The binder covers a stretch of β-sheet on a glycosyl hydrolase family 32 C-terminal domain-containing protein from Lactobacillales, where an exposed strand edge runs beside hydrophobic and charged side chains. This 86-residue minibinder pairs its fifth strand with that edge and lays its helix across the neighbouring face. All structures and effects on binding described here are computed, not measured.

Target sequence: MKVKGNQLYQYPVEEMNKTKRLLEEKAEKINGLVTLHQPDENAYELEILLPENQQGILYLLANKERTRYLKVDFDSERGFVEVDRTNVGIGKMNETKSTRQSKFLPNKELKMNIFVDTSSVEIFFNDGLKVLSSLAFPEKEDTFIFLKMKESHVSTRLFKIE

Starting binder: SVRLLYNKVKKIGKDRWKGIMRFSENGMTLFLDIKREGNTFYVIIRFSNGEVYEAEIDVDDDNPDISAVIERIQVIYYRFVQFINR

Predicted complex (target, then binder):
Amino acid sequence: MKVKGNQLYQYPVEEMNKTKRLLEEKAEKINGLVTLHQPDENAYELEILLPENQQGILYLLANKERTRYLKVDFDSERGFVEVDRTNVGIGKMNETKSTRQSKFLPNKELKMNIFVDTSSVEIFFNDGLKVLSSLAFPEKEDTFIFLKMKESHVSTRLFKIE
Amino acid sequence: SVRLLYNKVKKIGKDRWKGIMRFSENGMTLFLDIKREGNTFYVIIRFSNGEVYEAEIDVDDDNPDISAVIERIQVIYYRFVQFINR
């Protein structure tokens, strides 16, 4: 339950205790490239909250050297997102460039809920206003999450999905 | 737990399908309008409670498999349930 501003999230109380567990939470000011998180494995939910009218690059499923990754290029001021899985892992599927621009215009903050498992990445924008789903086959060690932005404030929550 | 009770998908034109999926939780039914462009399926998902969502699903082959898209939509729905507590 909750209620600053009369906000109701029923699943956080019970569902978190049964279906997901908070691993890490951050709120920080960033400028440039930062490591947001490094979960132990590619099986998680990541929630990212950004102020309105932001642009940047989110790197998922990345190795430490940033030569392998899934790239999410977003611009909530111009209202687009571009997902590029060209550099994910070393498999044959990752040799095919797959870059796609999708239009969306959030009114305020940009919220992303990102679900990662061993074969897919799904991104829910602003509580599902738009959903982008992509097959992705990273290497086991490719667990880094980087974010590159000009000066901005970022809030994140990383959950283990059971 | 939420389980898929049945689904039915019908091709209604070139690169166009309509579908229905029913889940055990609260009797939720999804009505699907699916269009393929290249390696991407664009899906309008209408929930039986009136809410409408859009999904874009990338596939890796040149011979699209609508059954794989339906499986992906099932996963998306499960995440909606876990994510938004409905």

## Step 1: I76Y+N85W

In what direction, if any, would I76Y+N85W move predicted binding?

Result: Sharply downward, with no reliable pose. In the starting binder, helix residue Ile76 rests on the target's Phe124 and Val131, while Asn85 hydrogen-bonds to the backbone of target Tyr11. Either bulky replacement may disrupt the fit, and neither is kept.

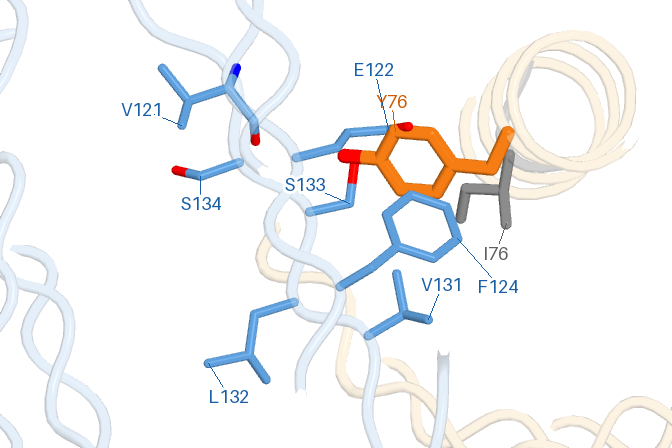
I76Y on the earlier pose, with the old side chain gray, the new one orange, and target residues including Phe124 and Val131 blue. Only one of the repeated predictions is pictured each time, with dashes for its possible hydrogen bonds; the text counts only contacts that most of the models share.

## Step 2: R22L+E54D+F83Y

Does R22L+E54D+F83Y reduce predicted binding?

Result: Yes, greatly, so the start stands. Binder Arg22 has no steady contact, but Glu54 forms a salt bridge with target Lys130, and binder Phe83 lies against target Asn113 and Asp127. The variant cannot be placed with confidence, leaving the cause unresolved.

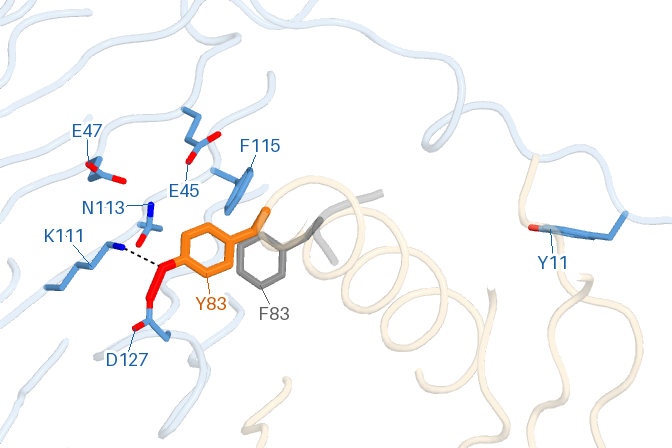
F83Y near target Asn113, Phe115 and Asp127.

## Step 3: E71Y

What happens to modelled binding when the binder carries E71Y?

Result: It improves, and E71Y is carried forward. Neither side chain at this helix position steadily touches the target, so direct contact does not explain the gain. The pose shifts, and binder Arg72 gains a hydrogen bond to target Ser133.

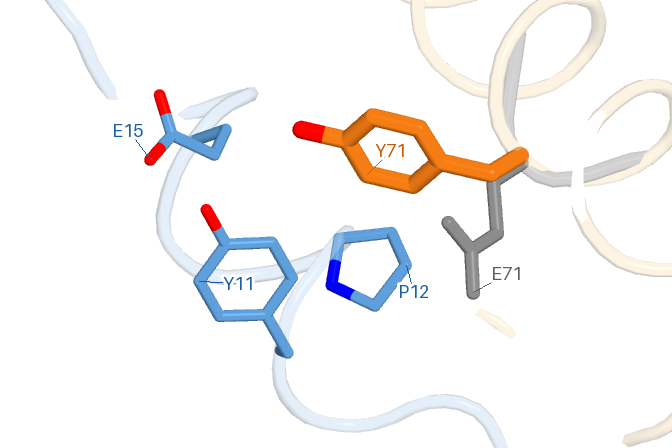
E71Y, with the old binder laid onto the new pose, near target Tyr11, Pro12 and Glu15.

## Step 4: E54V+E56W+F80Y

Does E54V+E56W+F80Y sacrifice predicted binding strength?

Result: Yes, heavily, and no dependable pose remains. In the best design so far, strand residues Glu54 and Glu56 pair with target Lys130, and Glu56 also with target Arg100. Removing both acids plausibly suits this basic patch poorly, though changing binder Phe80, which meets target Phe124, could contribute.

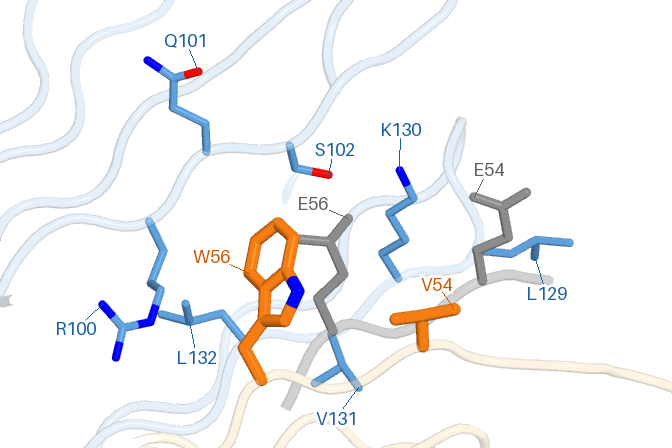
E54V+E56W near target Arg100, Lys130 and Leu132.

## Step 5: N7V+Y71E+V75I

Which way, if any, would N7V+Y71E+V75I move computed binding?

Result: Far downward, without a trustworthy pose. Binder Asn7 and Tyr71 have no steady contacts, and Val75 only grazes target Glu122. Undoing E71Y should cost something, but the start docks with Glu71, so the other mutations probably share the blame.

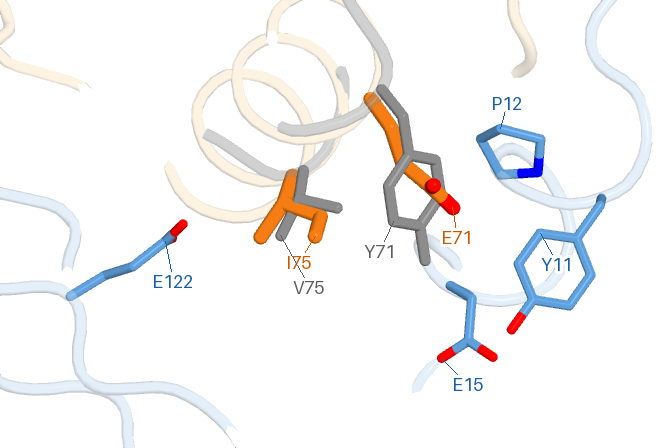
Y71E+V75I on the earlier pose, near target Tyr11, Glu15 and Glu122.

## Step 6: V2F+E54Q

Does V2F+E54Q reduce modelled binding?

Result: Yes, it does. Binder Gln54 keeps the backbone hydrogen bond to target Val131 but loses the salt bridge and packing with Lys130. The missing charge may be responsible, although binder Phe2 arrives with it and now brushes target Tyr11 and Met16.

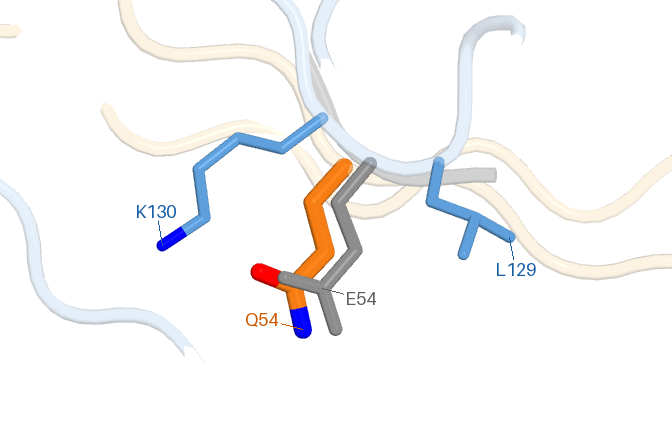
E54Q beside target Leu129 and Lys130.

## Step 7: E56Q

What happens to predicted binding with E56Q?

Result: It deteriorates. Binder Gln56 retains the backbone pairing with target Val131 and Ser133, but the salt bridges to Arg100 and Lys130 disappear and the pose shifts. Because glutamine is nearly the size of glutamate, this single mutation suggests that the charge itself matters.

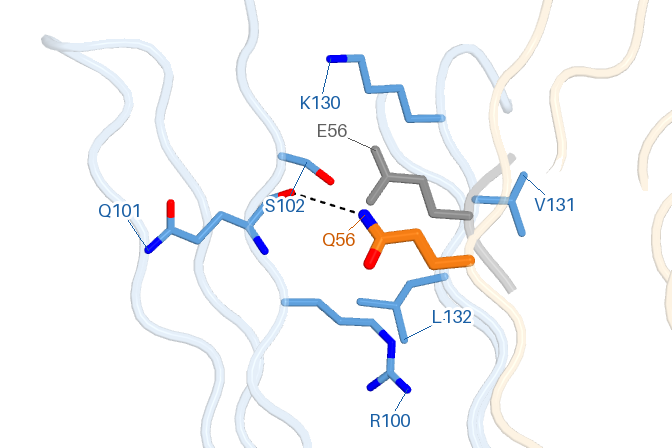
E56Q among target Arg100, Gln101 and Lys130.

## Step 8: Y71W+I76K

Does Y71W+I76K sacrifice computed binding strength?

Result: Yes, severely, and the binder's placement becomes uncertain. Replacing binder Ile76 with lysine would press a charge against the target's hydrophobic Phe124 and Val131. That seems the likelier cause, since binder Tyr71 has no steady contact, but the mutations are not separated.

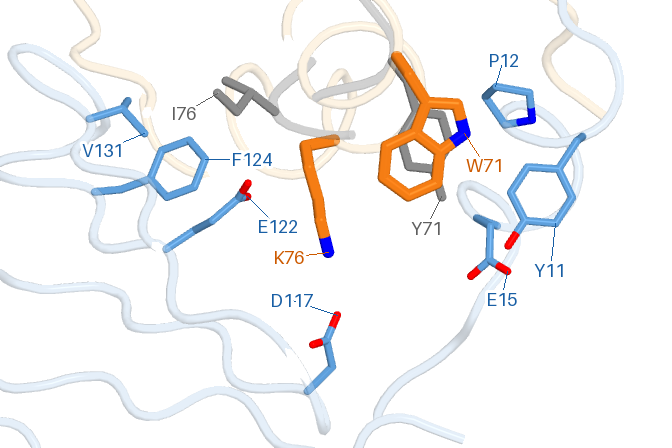
Y71W+I76K on the earlier pose, near target Tyr11, Phe124 and Val131.

## Step 9: N7Y+F83I

In what direction, if any, would N7Y+F83I move predicted binding?

Result: Upward, and both mutations are kept. In a shifted pose, binder Ile83 holds phenylalanine's contacts with target Phe115, Phe124 and Asp127 and adds Asn113, while binder Arg86 reaches target Phe159. The smaller, branched side chain may fit better, though binder Tyr7 could contribute without steady contact.

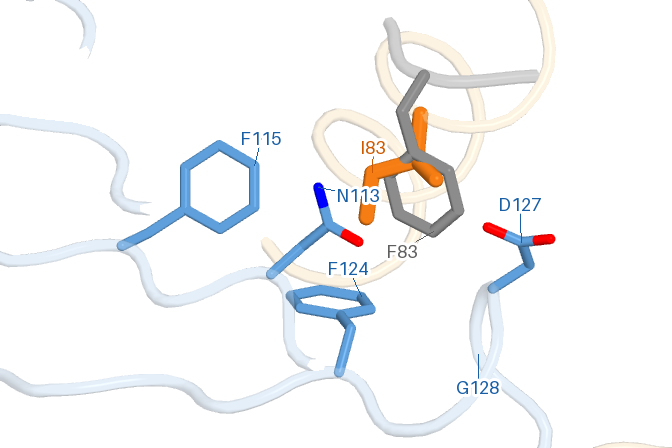
F83I among target Asn113, Phe115, Phe124 and Asp127.

## Step 10: Y7K+D61P+I84R

Does Y7K+D61P+I84R reduce modelled binding?

Result: No, it increases it, and all three are carried forward. Binder Lys7 just skims target Tyr9, and the other two new residues lack steady contacts. The benefit may be indirect: the pose shifts, adding salt bridges from binder Asp58 to target Arg85 and from binder Arg72 to target Glu122.

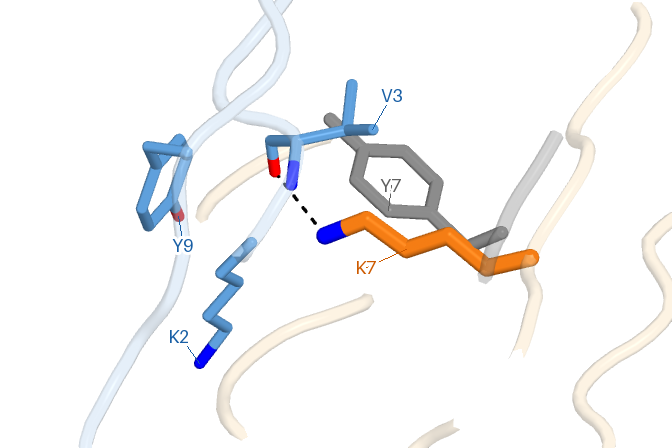
Y7K near target Lys2, Val3 and Tyr9.

## Step 11: I76D

What happens to computed binding when the binder carries I76D?

Result: It deteriorates sharply. Binder Asp76 still touches target Phe124, but loses Val131 and sits close to the negatively charged Glu122. Repulsion and lost hydrophobic packing probably both count, and a charged group is costly to shield from water.

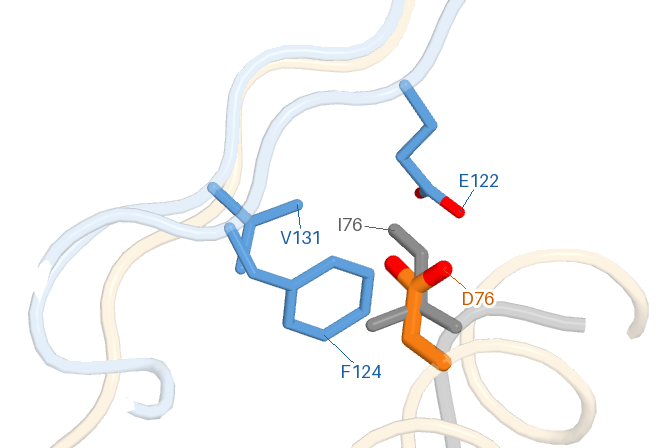
I76D beside target Glu122, Phe124 and Val131.

## Step 12: Y53M+S67K

Does Y53M+S67K sacrifice predicted binding strength?

Result: No, predicted strength improves, and both join the best design so far. Binder Met53 keeps tyrosine's contact with target Gly128 and trades Leu129 for Val131, perhaps because its flexible chain adapts to the hydrophobic face. Binder Arg84 also gains a hydrogen bond to the backbone of target Asp127. Binder Lys67 has no steady contact, and its share is unknown.

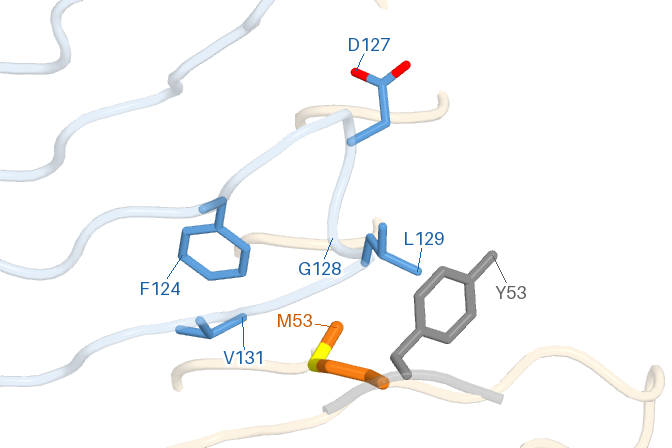
Y53M near target Gly128, Leu129 and Val131.

## Step 13: A55G+R79A+F80I

Which way, if any, would A55G+R79A+F80I move modelled binding?

Result: Downward. Binder Ala79 still meets target Phe115 and Phe124 but cannot make arginine's salt bridge to Glu122, a plausible cost. The pose also shifts, and binder position 80 leaves target Asp127 and Gly128 for Phe124. Glycine at 55 may additionally loosen the binder's strand.

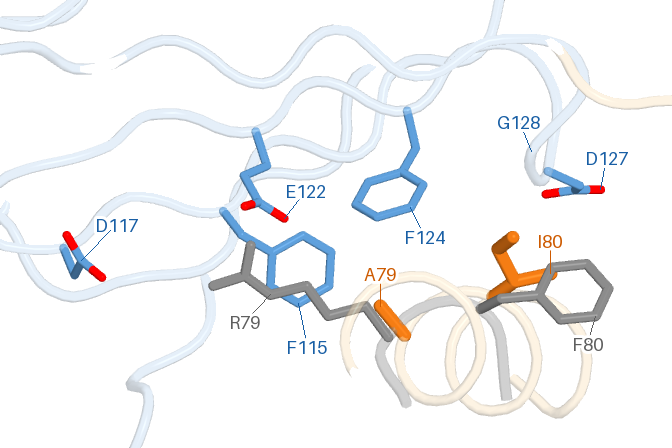
R79A+F80I near target Phe115, Glu122, Phe124 and Asp127.

## Step 14: E54N+I83Y

Does E54N+I83Y reduce predicted binding?

Result: Yes, by a wide margin. Binder Tyr83 gains hydrogen bonds to target Lys111 and Asp127 but leaves Phe115 and Phe124, while binder Asn54 loses the backbone bond to target Leu129. New polar contacts may be poor compensation for hydrophobic packing, although either mutation could cause the drop.

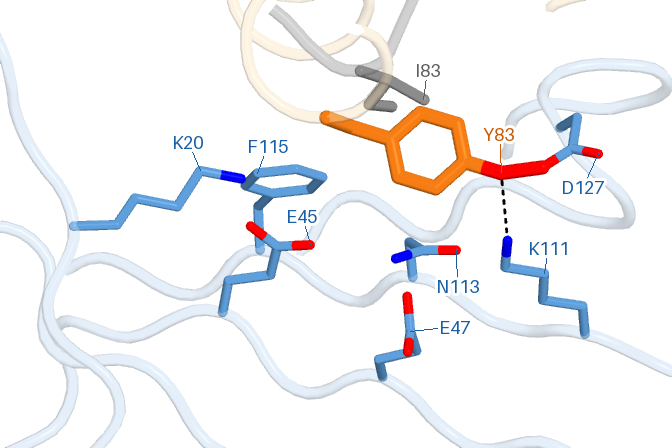
I83Y among target Lys111, Asn113, Phe115 and Asp127.

## Step 15: P61D

What happens to modelled binding with P61D?

Result: It stays about level, and proline is retained. Binder Pro61 lightly touches target Thr96, whereas aspartate finds no steady partner. Contacts elsewhere are both gained and lost, and this loop appears to tolerate either residue.

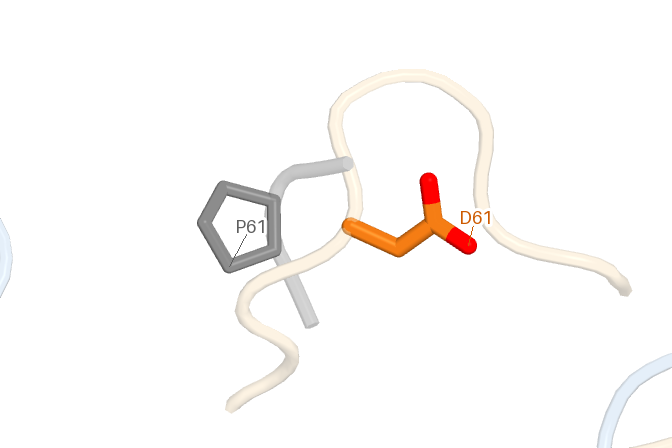
P61D, with the old binder laid onto the new pose and no target residue close enough to draw.

## Step 16: E54V+A55W

Does E54V+A55W sacrifice computed binding strength?

Result: Yes, it does. Binder Val54 preserves the backbone pairing, and Trp55 rests on target Val131 and hydrogen-bonds to the backbone of Gly128. However, binder Met53 loses target Val131, and binder Glu56 stops packing against target Lys130. The large ring may displace a useful neighbour, though removing the acid could also matter.

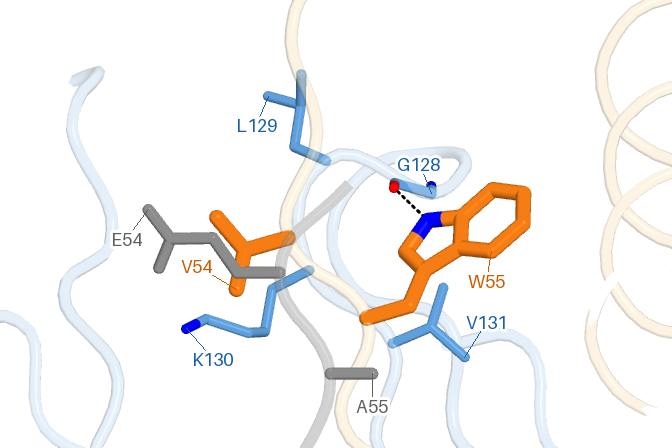
E54V+A55W along target Gly128, Leu129, Lys130 and Val131.

## What the target wants

The best design overall comes from step 12 and is predicted to bind far better than the start, from which it differs by N7K+Y53M+D61P+S67K+E71Y+F83I+I84R.

Final binder: SVRLLYKKVKKIGKDRWKGIMRFSENGMTLFLDIKREGNTFYVIIRFSNGEVMEAEIDVDPDNPDIKAVIYRIQVIYYRFVQIRNR

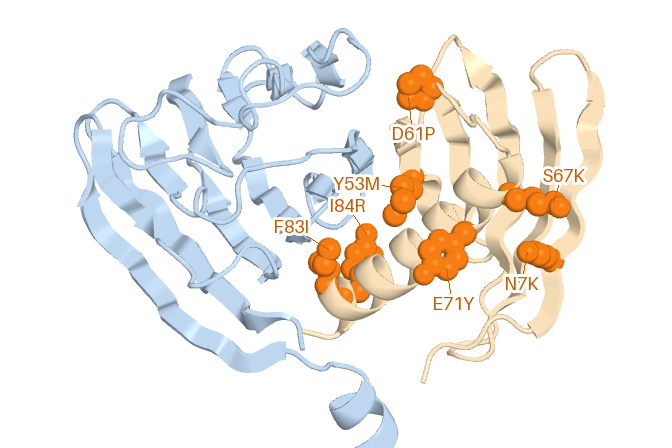
The final complex, with the target pale blue, the binder pale orange, and side chains that differ from the start as orange spheres.

The predictions favor a binder strand whose positions 54, 56 and 58 pair with the backbone of target Leu129, Val131 and Ser133. Acids at 56 and 58 complement the target's Arg85, Arg100 and Lys130, with the clearest evidence for binder Glu56. Glu54 also seems worth keeping, although it is never changed alone and its salt bridge is absent from the final pose.

On the target's hydrophobic face of Phe115, Phe124 and Val131, the predictions favor nonpolar, nonaromatic binder side chains: isoleucine at 76 and 83, and methionine at 53. Beside these, binder Arg72 and Arg79 pair with target Glu122. Tyrosine is favored over glutamate at binder position 71 despite having no steady contact.

The predictions argue against neutralizing binder Glu56 or putting a charge at 76. More tentatively, since these mutations come in combinations, they also disfavor tyrosine at 76 or 83, tryptophan at 55, and the loss of Arg79.